User: The target is the chaperone NapD from Ferrimonas: MGLNEAQTTQVKTLSDTVHISGLVVSCVAELEGEVIPALAQIPGCELHTKTDDGKLVVTLERESQQSTSDAMDAIAAIEGVLNTALAYHRVEQL

The starting antibody Fv is: VH: EVQLVQSGAEVKKPGSSVKVSCKASGGTSGFVIYSWVRQAPGQGLEWMGAILLQVGTPNYAQKFQGRVTITADESTSTAYMELSSLRSEDTAVYYCARQELPRGEPDYWGQGTLVTVSS VL: NFMLTQPHSVSESPGKTVTISCTRSSGSIGSNPVQWYQQRPGSAPTTVIYEHNKRPSGVPDRFSGSIDSSSNSASLTISGLKTEDEADYYCQSYGDNASYMVFGGGTKLTVL

This is the structural model for those sequences.
């Protein structure tokens, strides 16, 4: 087994980063009351407001690109979610 | 740090409208909320409404519903507040305030715009 | 929604410490982040505390904020008072969502 440090070790150079995404979530109107609590169950996910036309304005704070993608997949899987639009995505160093 | 620069003072007659602008320096890095807050002489701060820049949908305080229109132009980083059917009690300094989401930054305020409504 | 209640005025001597209270009428003070603004006469408000207890860059560490769940209130504390601290101070929080600002009535701080 190749145990030299160069072959098996990747220093995690982005461990001090946060991924911040702005999402606009559309949902079936009759299911909004179930979508909102489901969003609250997703770590790093926060509902900030709802527009007059029923879109949910959500931010998502995650530790990596993969974790962000996983959370967006979880949001899209919530019963009643019709669309999840990415308004912005950025990465910050901590 | 963000700076907000508002349009200049205005003197208006009752029944007319005023449109105040608020331009941000420094761009945007997330959802941005512009709030409009007014302060009548000797009085406290009164929230009028807000708009999410990247979405373009405003929310209004019920007191001002039907008289206020808040808009934004993302390309110029500028928010606008228009107040119609002006009355003398609308004499106030009108402030814009800017908040980013998610939180982690303080709110920043414009310098204020004096609107005087008199006959 | 709820109200934020502040004392109308407070006063204290230079070098001393003052605390300005901000009491929330319903719901928990901890449910929504609390901001504090300083407003000098003729000037726009500026943020001295955000998210309960954070200071913006350039605000001296003699300004501090806290919340207390037992009294359902927020507090702004200014130690080492200077004459330049004389101003009106407003607490602010949010209503049902982040776009709906709720302001306290304001407190006039006099430094004697």
């Amino acid at each position: 087994m190749g145990l030299n440090e160069a072959q098996t070790t990747q220093v995690k150079t982005l461990s001090d980063t946060v991924h911040i995404s702005g999402l606009v979530v559309s949902c079936v109107a009759e299911l909004e009351g179930e979508v909102i609590p489901a969003l609250a169950q997703i770590p790093g996910c926060e509902l900030h407001t709802k527009t007059d036309d029923g879109k949910l304005v959500v931010t998502l704070e995650r530790e990596s690109q993969q974790s962000t993608s996983d959370a967006m997949d979880a949001i899209a899987a919530i019963e009643g979610v019709l669309n999840t639009a990415l308004a912005y995505h950025r990465v910050e160093q901590l | 740090e963000v700076q907000l620069v508002q349009s200049g003072a205005e003197v208006k007659k009752p029944g007319s409208s005023v449109k105040v602008s608020c331009k941000a320096s420094g761009g945007t890095s997330g959802f941005v909320i512009y709030s409009w807050v007014r302060q009548a002489p000797g009085q406290g701060l009164e929230w009028m409404g807000a708009i999410l820049l990247q979405v373009g949908t405003p929310n209004y305080a019920q007191k001002f519903q039907g008289r206020v229109t808040i808009t934004a132009d993302e390309s110029t980083s500028t928010a606008y507040m228009e107040l119609s059917s002006l009355r003398s009690e609308d004499t106030a300094v009108y402030y814009c305030a800017r908040q980013e989401l998610p939180r982690g930054e303080p709110d920043y305020w414009g310098q204020g715009t004096l609107v005087t409504v008199s006959s | 929604n709820f109200m934020l209640t502040q004392p109308h005025s407070v006063s204290e001597s230079p070098g001393k410490t003052v605390t300005i209270s901000c009491t929330r009428s319903s719901g928990s003070i901890g449910s929504n982040p609390v901001q504090w603004y300083q407003q000098r006469p003729g000037s726009a408000p500026t943020t001295v505390i955000y998210e309960h207890n954070k200071r913006p860059s350039g605000v001296p560490d003699r300004f501090s904020g806290s919340i207390d769940s037992s009294s359902n209130s927020a507090s702004l504390t200014i130690s080492g008072l200077k004459t330049e601290d004389e101003a009106d101070y407003y607490c602010q929080s949010y209503g049902d969502n982040a776009s709906y600002m709720v302001f306290g009535g304001g407190t006039k701080l006099t430094v004697l």

Model: Every structure and binding effect discussed here is computed rather than measured.

User: Numbering each chain sequentially, would a mutant with heavy-chain F31→I and P102→L outcompete the starting design?

Model: No, it is predicted to lose badly. In the starting design, heavy-chain F31 in CDR-H1 lies against target strand residues G22, L23, V24, V57, T59, A87 and Y88, while heavy-chain P102 in CDR-H3 rests on target T59. The mutant cannot be placed reliably. Isoleucine may cover this largely nonpolar patch less well than a flat ring, but either edit could be responsible. The starting design remains the parent.

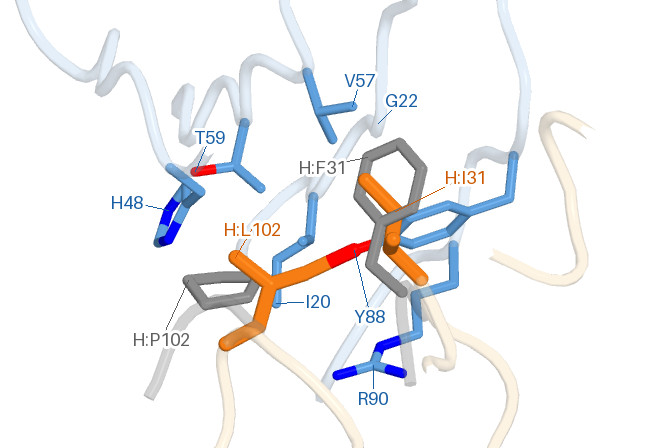
Heavy-chain F31→I and P102→L, with old side chains gray, new ones orange, and target residues including G22, V57, T59 and Y88 blue. Here and below, any dashes link polar atoms that lie close in one sampled model; only those that persist from model to model count as bonds in the text.

User: How do heavy-chain G104→R and light-chain A98→G affect binding strength?

Model: Predicted binding strength increases, and this mutant becomes the parent. Heavy-chain G104 in CDR-H3 has no consistent partner, whereas the long, positive arginine forms salt bridges with target E61 and E92. Light-chain position 98 in CDR-L3 only grazes the target either way. Hydrogen bonds also appear from heavy-chain S29 to target R90 and from heavy-chain N59 to the target D52 backbone. Charge pairing is a plausible contributor, although the gain belongs to the edits together.

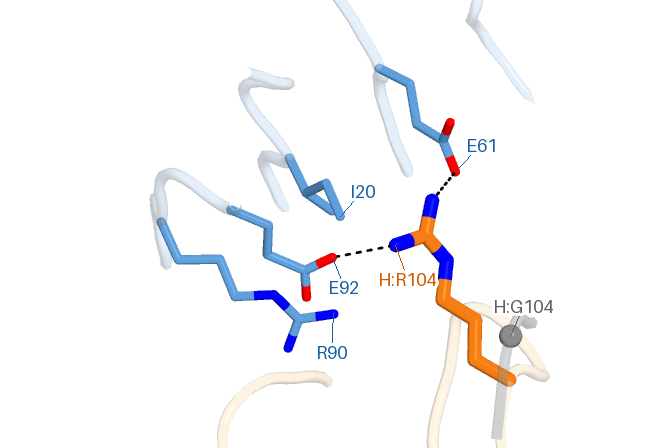
Heavy-chain G104→R with target I20, E61, R90 and E92.

User: Does a mutant with heavy-chain R103→T and R104→Y gain or lose affinity?

Model: It loses a great deal of predicted affinity. Heavy-chain R103 only brushes target H48, and threonine finds no lasting contact. Tyrosine leans on target I20 but lacks the charge to pair with E61 and E92, and heavy-chain S29 loses its hydrogen bonds to target R90. This suggests that the acidic patch prefers a positive partner, though neither edit is isolated.

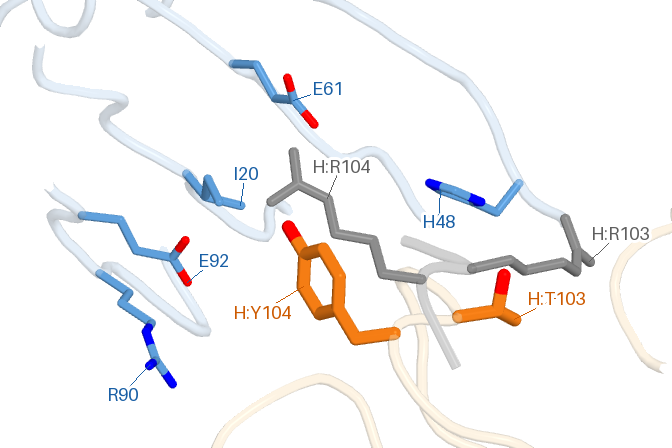
Heavy-chain R103→T and R104→Y with target I20, H48, E61 and E92.

User: Is heavy-chain L101→T an upgrade or a downgrade from the parent?

Model: It is a large predicted downgrade. Heavy-chain L101 in CDR-H3 sits against target H48, and its backbone hydrogen-bonds to target Y88. With threonine, no dependable binding arrangement emerges. A shorter, polar side chain that branches next to the backbone probably cannot reproduce leucine's fit.

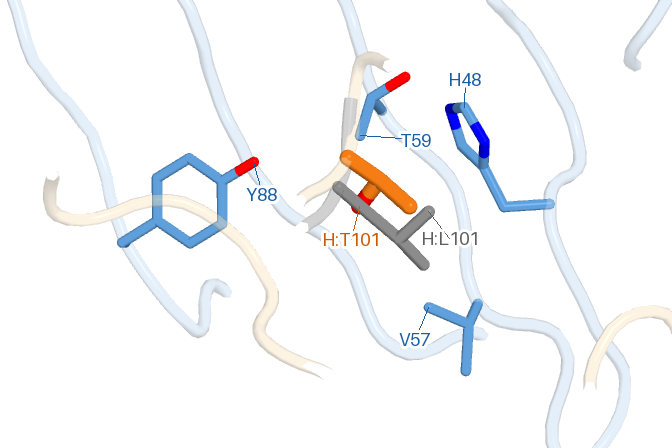
Heavy-chain L101→T with target H48, V57, T59 and Y88.

User: If we swap in heavy-chain N59→P and P102→I, does the binder hold on any differently?

Model: Yes, its modelled hold weakens. Heavy-chain N59 in CDR-H2 hydrogen-bonds to the backbone of target D52, which proline, having no donor, merely skims. Heavy-chain P102 contacts target I20 and T59, while isoleucine meets I20, Y88 and R90.

The binder also shifts. Heavy-chain R104 trades target E61 for E46, heavy-chain R103 pairs with target E92, and the heavy-chain L101 backbone bond moves from target Y88 to H48. Adding one proline and removing another may reshape both loops, and the new contacts apparently do not compensate.

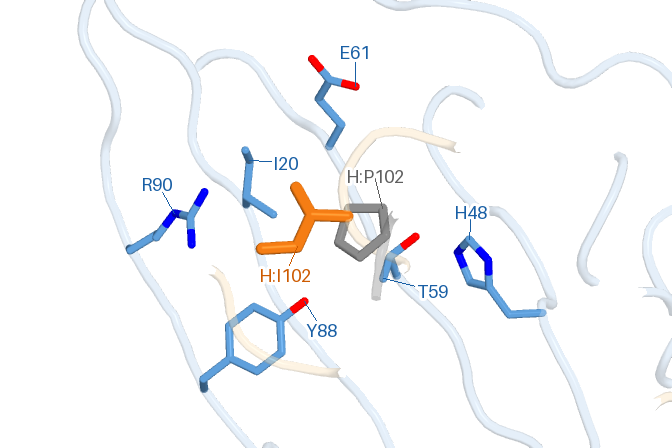
Heavy-chain P102→I with target I20, T59, Y88 and R90.

User: Would the heavy-chain N59→H mutant outcompete the parent?

Model: Plausibly not; they are predicted to be evenly matched, so the parent stays. Histidine gives up asparagine's packing and hydrogen bond with target D52 and only grazes target K50. That bond therefore seems dispensable in this parent.

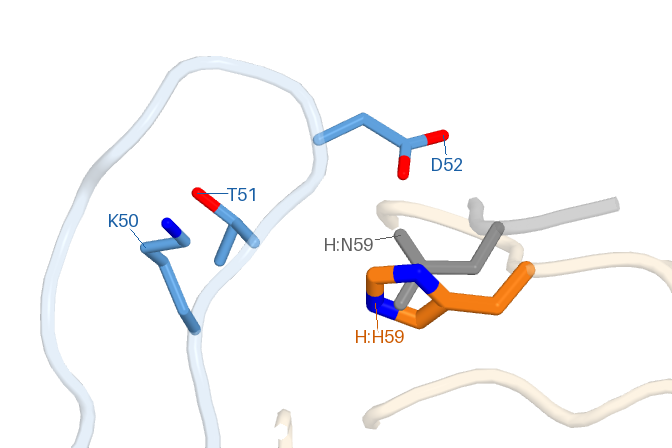
Heavy-chain N59→H with target K50, T51 and D52.

User: What is the impact of heavy-chain P102→L with light-chain N97→E?

Model: Computed binding strength falls sharply. In the parent, heavy-chain P102 rests on target I20 and T59, and light-chain N97 in CDR-L3 lightly touches target H48, T49 and K50. The mutant's placement is too uncertain to show new contacts. Each mutant replacing this proline has fared poorly, hinting that its rigid ring supports CDR-H3, but each also carries another edit.

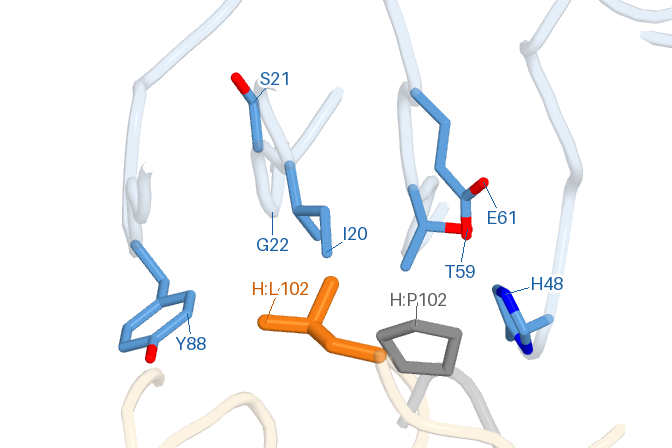
Heavy-chain P102→L with target I20, H48, T59 and Y88.

User: Do heavy-chain S29→T and light-chain G98→Q gain or lose affinity for the binder?

Model: They gain predicted affinity, and both pass into the new parent. Where light-chain G98 hardly reaches the target, glutamine lies against target H48 and bonds through its own backbone to target T49. In CDR-H1, heavy-chain T29 retains the packing and backbone hydrogen bond with target R90, without serine's side-chain bond. Heavy-chain T57 also gains packing and a hydrogen bond with target D53, and heavy-chain N59 settles against target T51. Filling the space beside H48 may help, but the edits' shares cannot be separated.

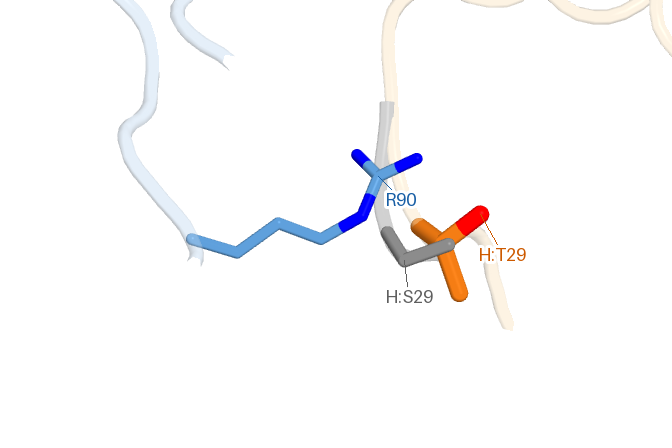
Heavy-chain S29→T with target R90.

User: Should heavy-chain T57→D count as an upgrade, a downgrade or a lateral move?

Model: The predictions make it a severe downgrade. Heavy-chain T57 in CDR-H2 contacts target T51 and hydrogen-bonds to D53 in a target loop. Aspartate keeps the T51 contact but brings a negative charge close to D53. Nearby heavy-chain N59 loses its contact with target T51 and its bonds to the K50 and D52 backbones. Repulsion probably unsettles this whole edge of the interface.

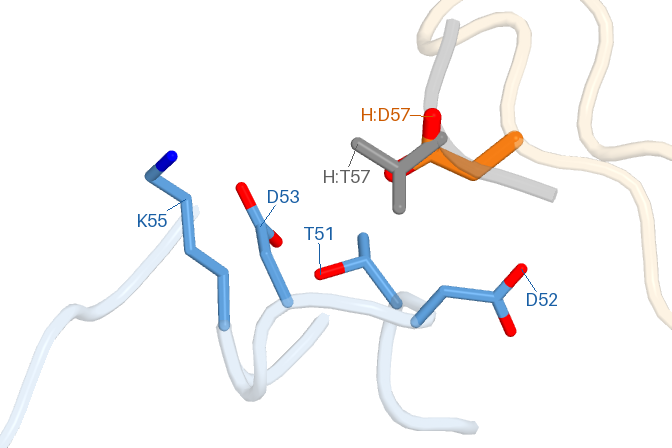
Heavy-chain T57→D with target T51, D52, D53 and K55.

User: With heavy-chain L101→R and light-chain Q98→G swapped in, does the grip change?

Model: Yes, it is expected to be far weaker. Arginine forms a salt bridge with target E61 in place of leucine's contacts with H48 and Y88. Glycine gives up glutamine's hold on target H48 and T49 and just brushes L47. The binder repositions, moving heavy-chain F31 off target G22, L23 and V24 and onto I20 and T59. A new salt bridge seems a poor trade for the original packing.

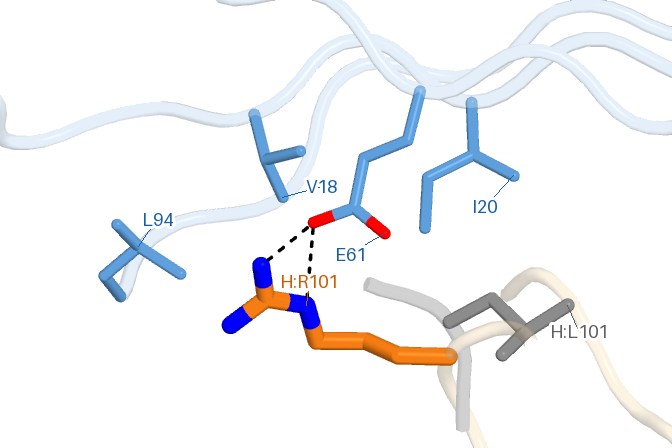
Heavy-chain L101→R, with the old binder overlaid on the new pose, alongside target V18, I20, E61 and L94.

User: Would heavy-chain F31→Y outcompete the parent for the target?

Model: No, it is predicted to lose. Tyrosine hydrogen-bonds to the backbones of target L23 and V58 and picks up T59, but loses phenylalanine's packing against L23 and V24. Elsewhere, light-chain D96 gains a salt bridge with target K50, while backbone bonds from heavy-chain L101 to target Y88 and from light-chain N97 to target K50 disappear. Burying a hydroxyl here may cost more than its hydrogen bonds return.

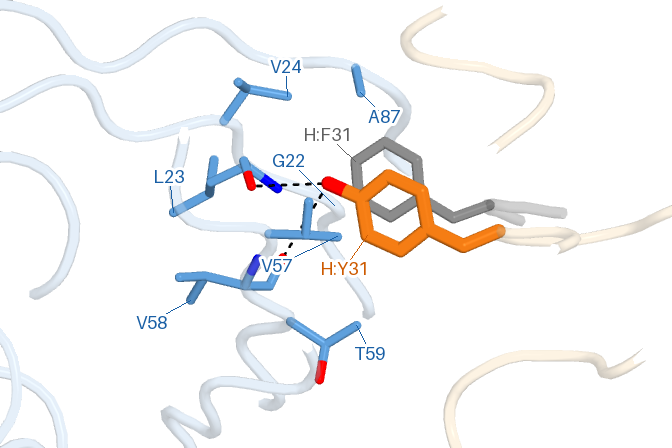
Heavy-chain F31→Y with target G22, L23, V24, V57 and V58.

User: What does heavy-chain F31→Y combined with light-chain S99→D do to binding strength?

Model: Predicted strength drops far below the parent's. Tyrosine makes the same contacts as it does alone. Light-chain S99 in CDR-L3 only skims target T49 and K50, whereas aspartate presses against T49 and hydrogen-bonds to it. Despite other added contacts, heavy-chain T57 lets go of target D53, and heavy-chain N59 of target T51. Since the loss exceeds that of tyrosine alone, aspartate appears harmful in this combination, perhaps by drawing CDR-H2 away.

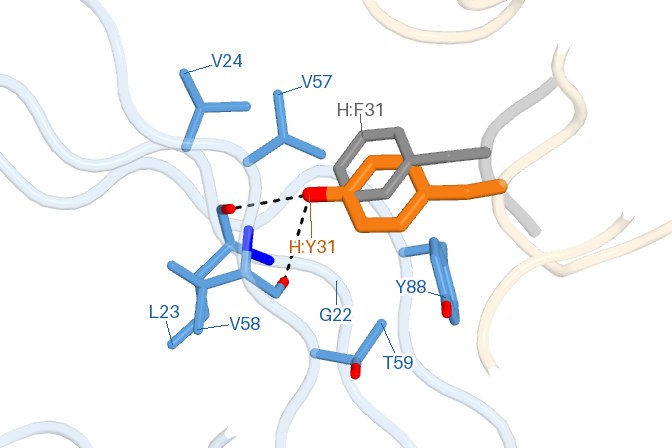
Heavy-chain F31→Y with target L23, V24, V58, T59 and Y88.

User: Does the heavy-chain F31→L mutant gain or lose affinity?

Model: It loses modelled affinity. Leucine still meets target G22 and Y88 but no longer covers L23, V24, V57 or A87. Hydrophobic character alone seems insufficient, and the tyrosine result suggests that this patch wants a ring that is both broad and nonpolar.

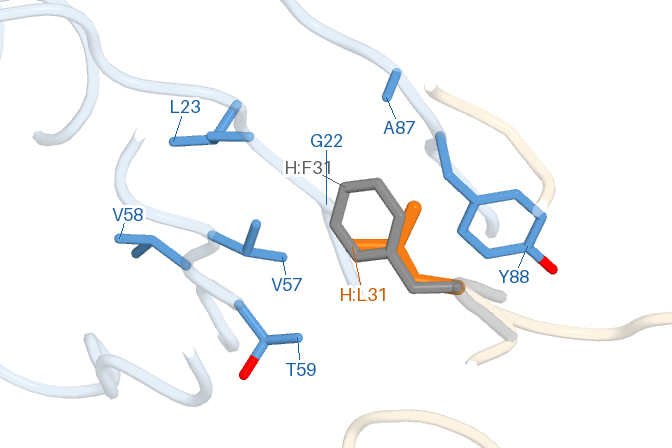
Heavy-chain F31→L with target G22, L23, V57, A87 and Y88.

User: Is heavy-chain L52→V a step up, down or sideways?

Model: It is a predicted step up and becomes the parent. Heavy-chain L52 in CDR-H2 rests against target V57, while the smaller valine only grazes T49 and V57, so local contacts do not explain the gain. Farther away, light-chain D96 forms a salt bridge with target K50, and light-chain N97 meets target I36. Bonds from heavy-chain N59 to the target D52 backbone and from light-chain N97 to the target K50 backbone are lost. Less bulk may let the loops settle differently.

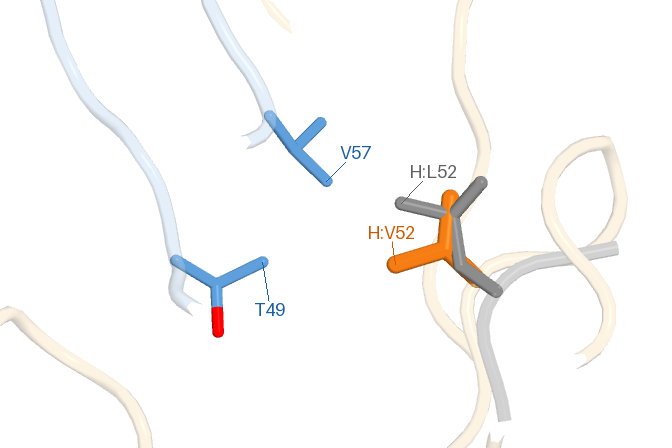
Heavy-chain L52→V with target T49 and V57.

User: If we swap in heavy-chain L101→Q, does the binder hold the target differently?

Model: Yes, it is predicted to hold less well. Glutamine preserves leucine's contact with target H48 and the backbone bond to target Y88, and even adds a hydrogen bond to H48. Heavy-chain F31 gains contact with target T59, while heavy-chain T29 stops resting on target R90. These contacts do not clearly explain the loss, though stripping water from a polar amide may be costly.

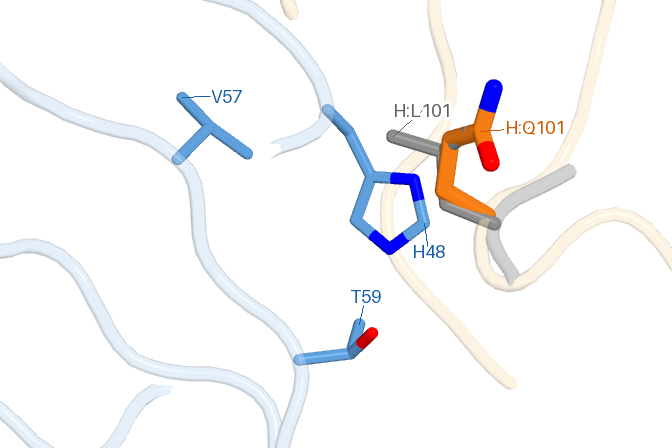
Heavy-chain L101→Q with target H48, V57 and T59.

User: Would a mutant with heavy-chain V55→I and T57→A outcompete the parent?

Model: Plausibly not; their predicted binding is about equal, and neither edit is kept. In CDR-H2, isoleucine sits against target V24, which valine only brushes. Alanine keeps threonine's contact with target T51 but loses D53. Heavy-chain I33 gains target T49, and heavy-chain P102 loses target T59. Gains and losses may cancel, or both edits may matter little.

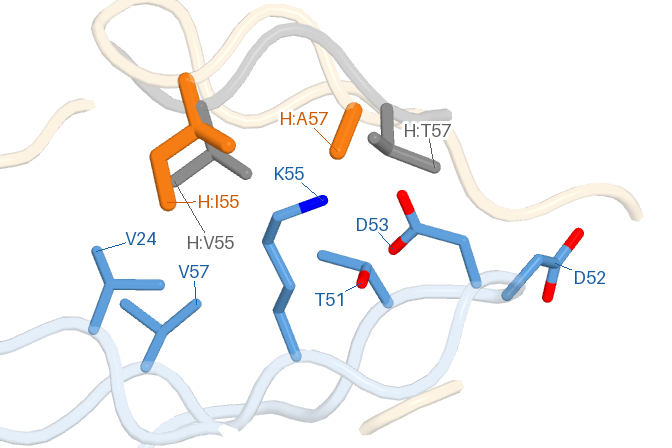
Heavy-chain V55→I and T57→A with target V24, T51, D53 and V57.

User: How does heavy-chain G30→Y affect binding strength?

Model: Computed binding strength is essentially unaffected, so the parent stays. Glycine in CDR-H1 scarcely touches target Y88 and R90, whereas tyrosine lies against both and I20, and hydrogen-bonds to E92. However, heavy-chain T29 loses its backbone bond to target R90, and heavy-chain R104 its salt bridge with target E61. The added contacts appear to displace others of similar value.

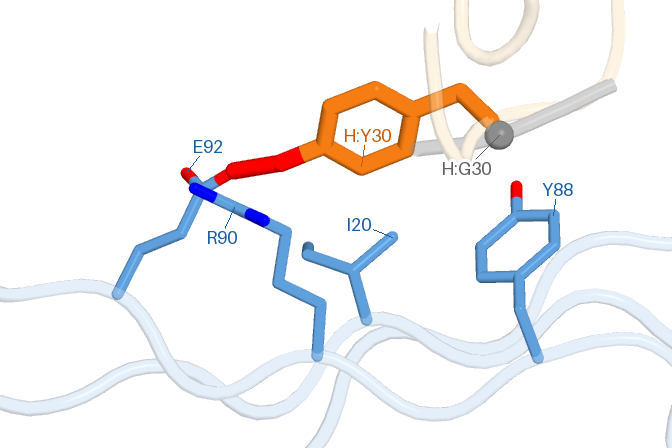
Heavy-chain G30→Y with target I20, Y88, R90 and E92.

User: Which design is best overall, and what does this target want from a binder?

Model: The best carries heavy-chain S29→T, L52→V and G104→R, plus light-chain A98→Q, reached by way of glycine. It is predicted to bind far better than the starting design, with a confidently modelled interface.

Its sequence is: VH: EVQLVQSGAEVKKPGSSVKVSCKASGGTTGFVIYSWVRQAPGQGLEWMGAIVLQVGTPNYAQKFQGRVTITADESTSTAYMELSSLRSEDTAVYYCARQELPRREPDYWGQGTLVTVSS VL: NFMLTQPHSVSESPGKTVTISCTRSSGSIGSNPVQWYQQRPGSAPTTVIYEHNKRPSGVPDRFSGSIDSSSNSASLTISGLKTEDEADYYCQSYGDNQSYMVFGGGTKLTVL

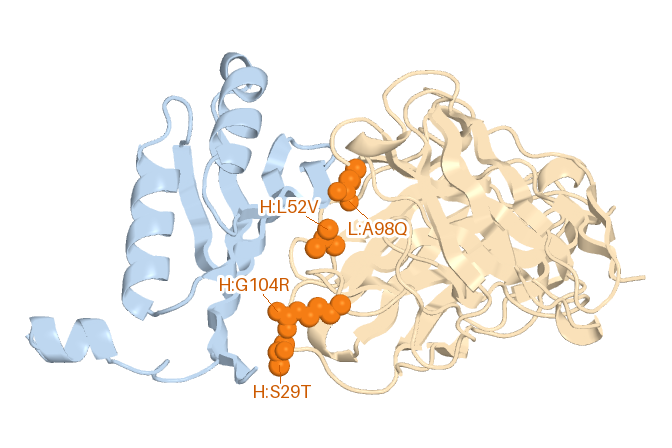
The final complex, with the target pale blue, the binder pale orange, and side chains that differ from the start as orange spheres.

The predictions favor a nonpolar core against the target's strands. Heavy-chain F31 covers the patch around target L23, V24, V57 and Y88 better than leucine or tyrosine, and heavy-chain L101 suits target H48 better than threonine or glutamine. Heavy-chain P102, against target I20 and T59, seems worth keeping, although that evidence comes from paired edits. At heavy-chain position 52, valine is preferred to leucine.

Around this core, they favor complementary charges and polar partners: heavy-chain R104 with target E61 and E92, light-chain D96 with target K50, light-chain Q98 with target H48 and T49, and heavy-chain T29 with target R90, though their individual contributions are not isolated. Neutral heavy-chain T57 and N59 suit the target stretch from K50 to D53, with some tolerance for substitution.

They argue against a negative charge beside target D53, polar replacements in the core, and new hydrogen bonds or salt bridges that come at the expense of existing packing.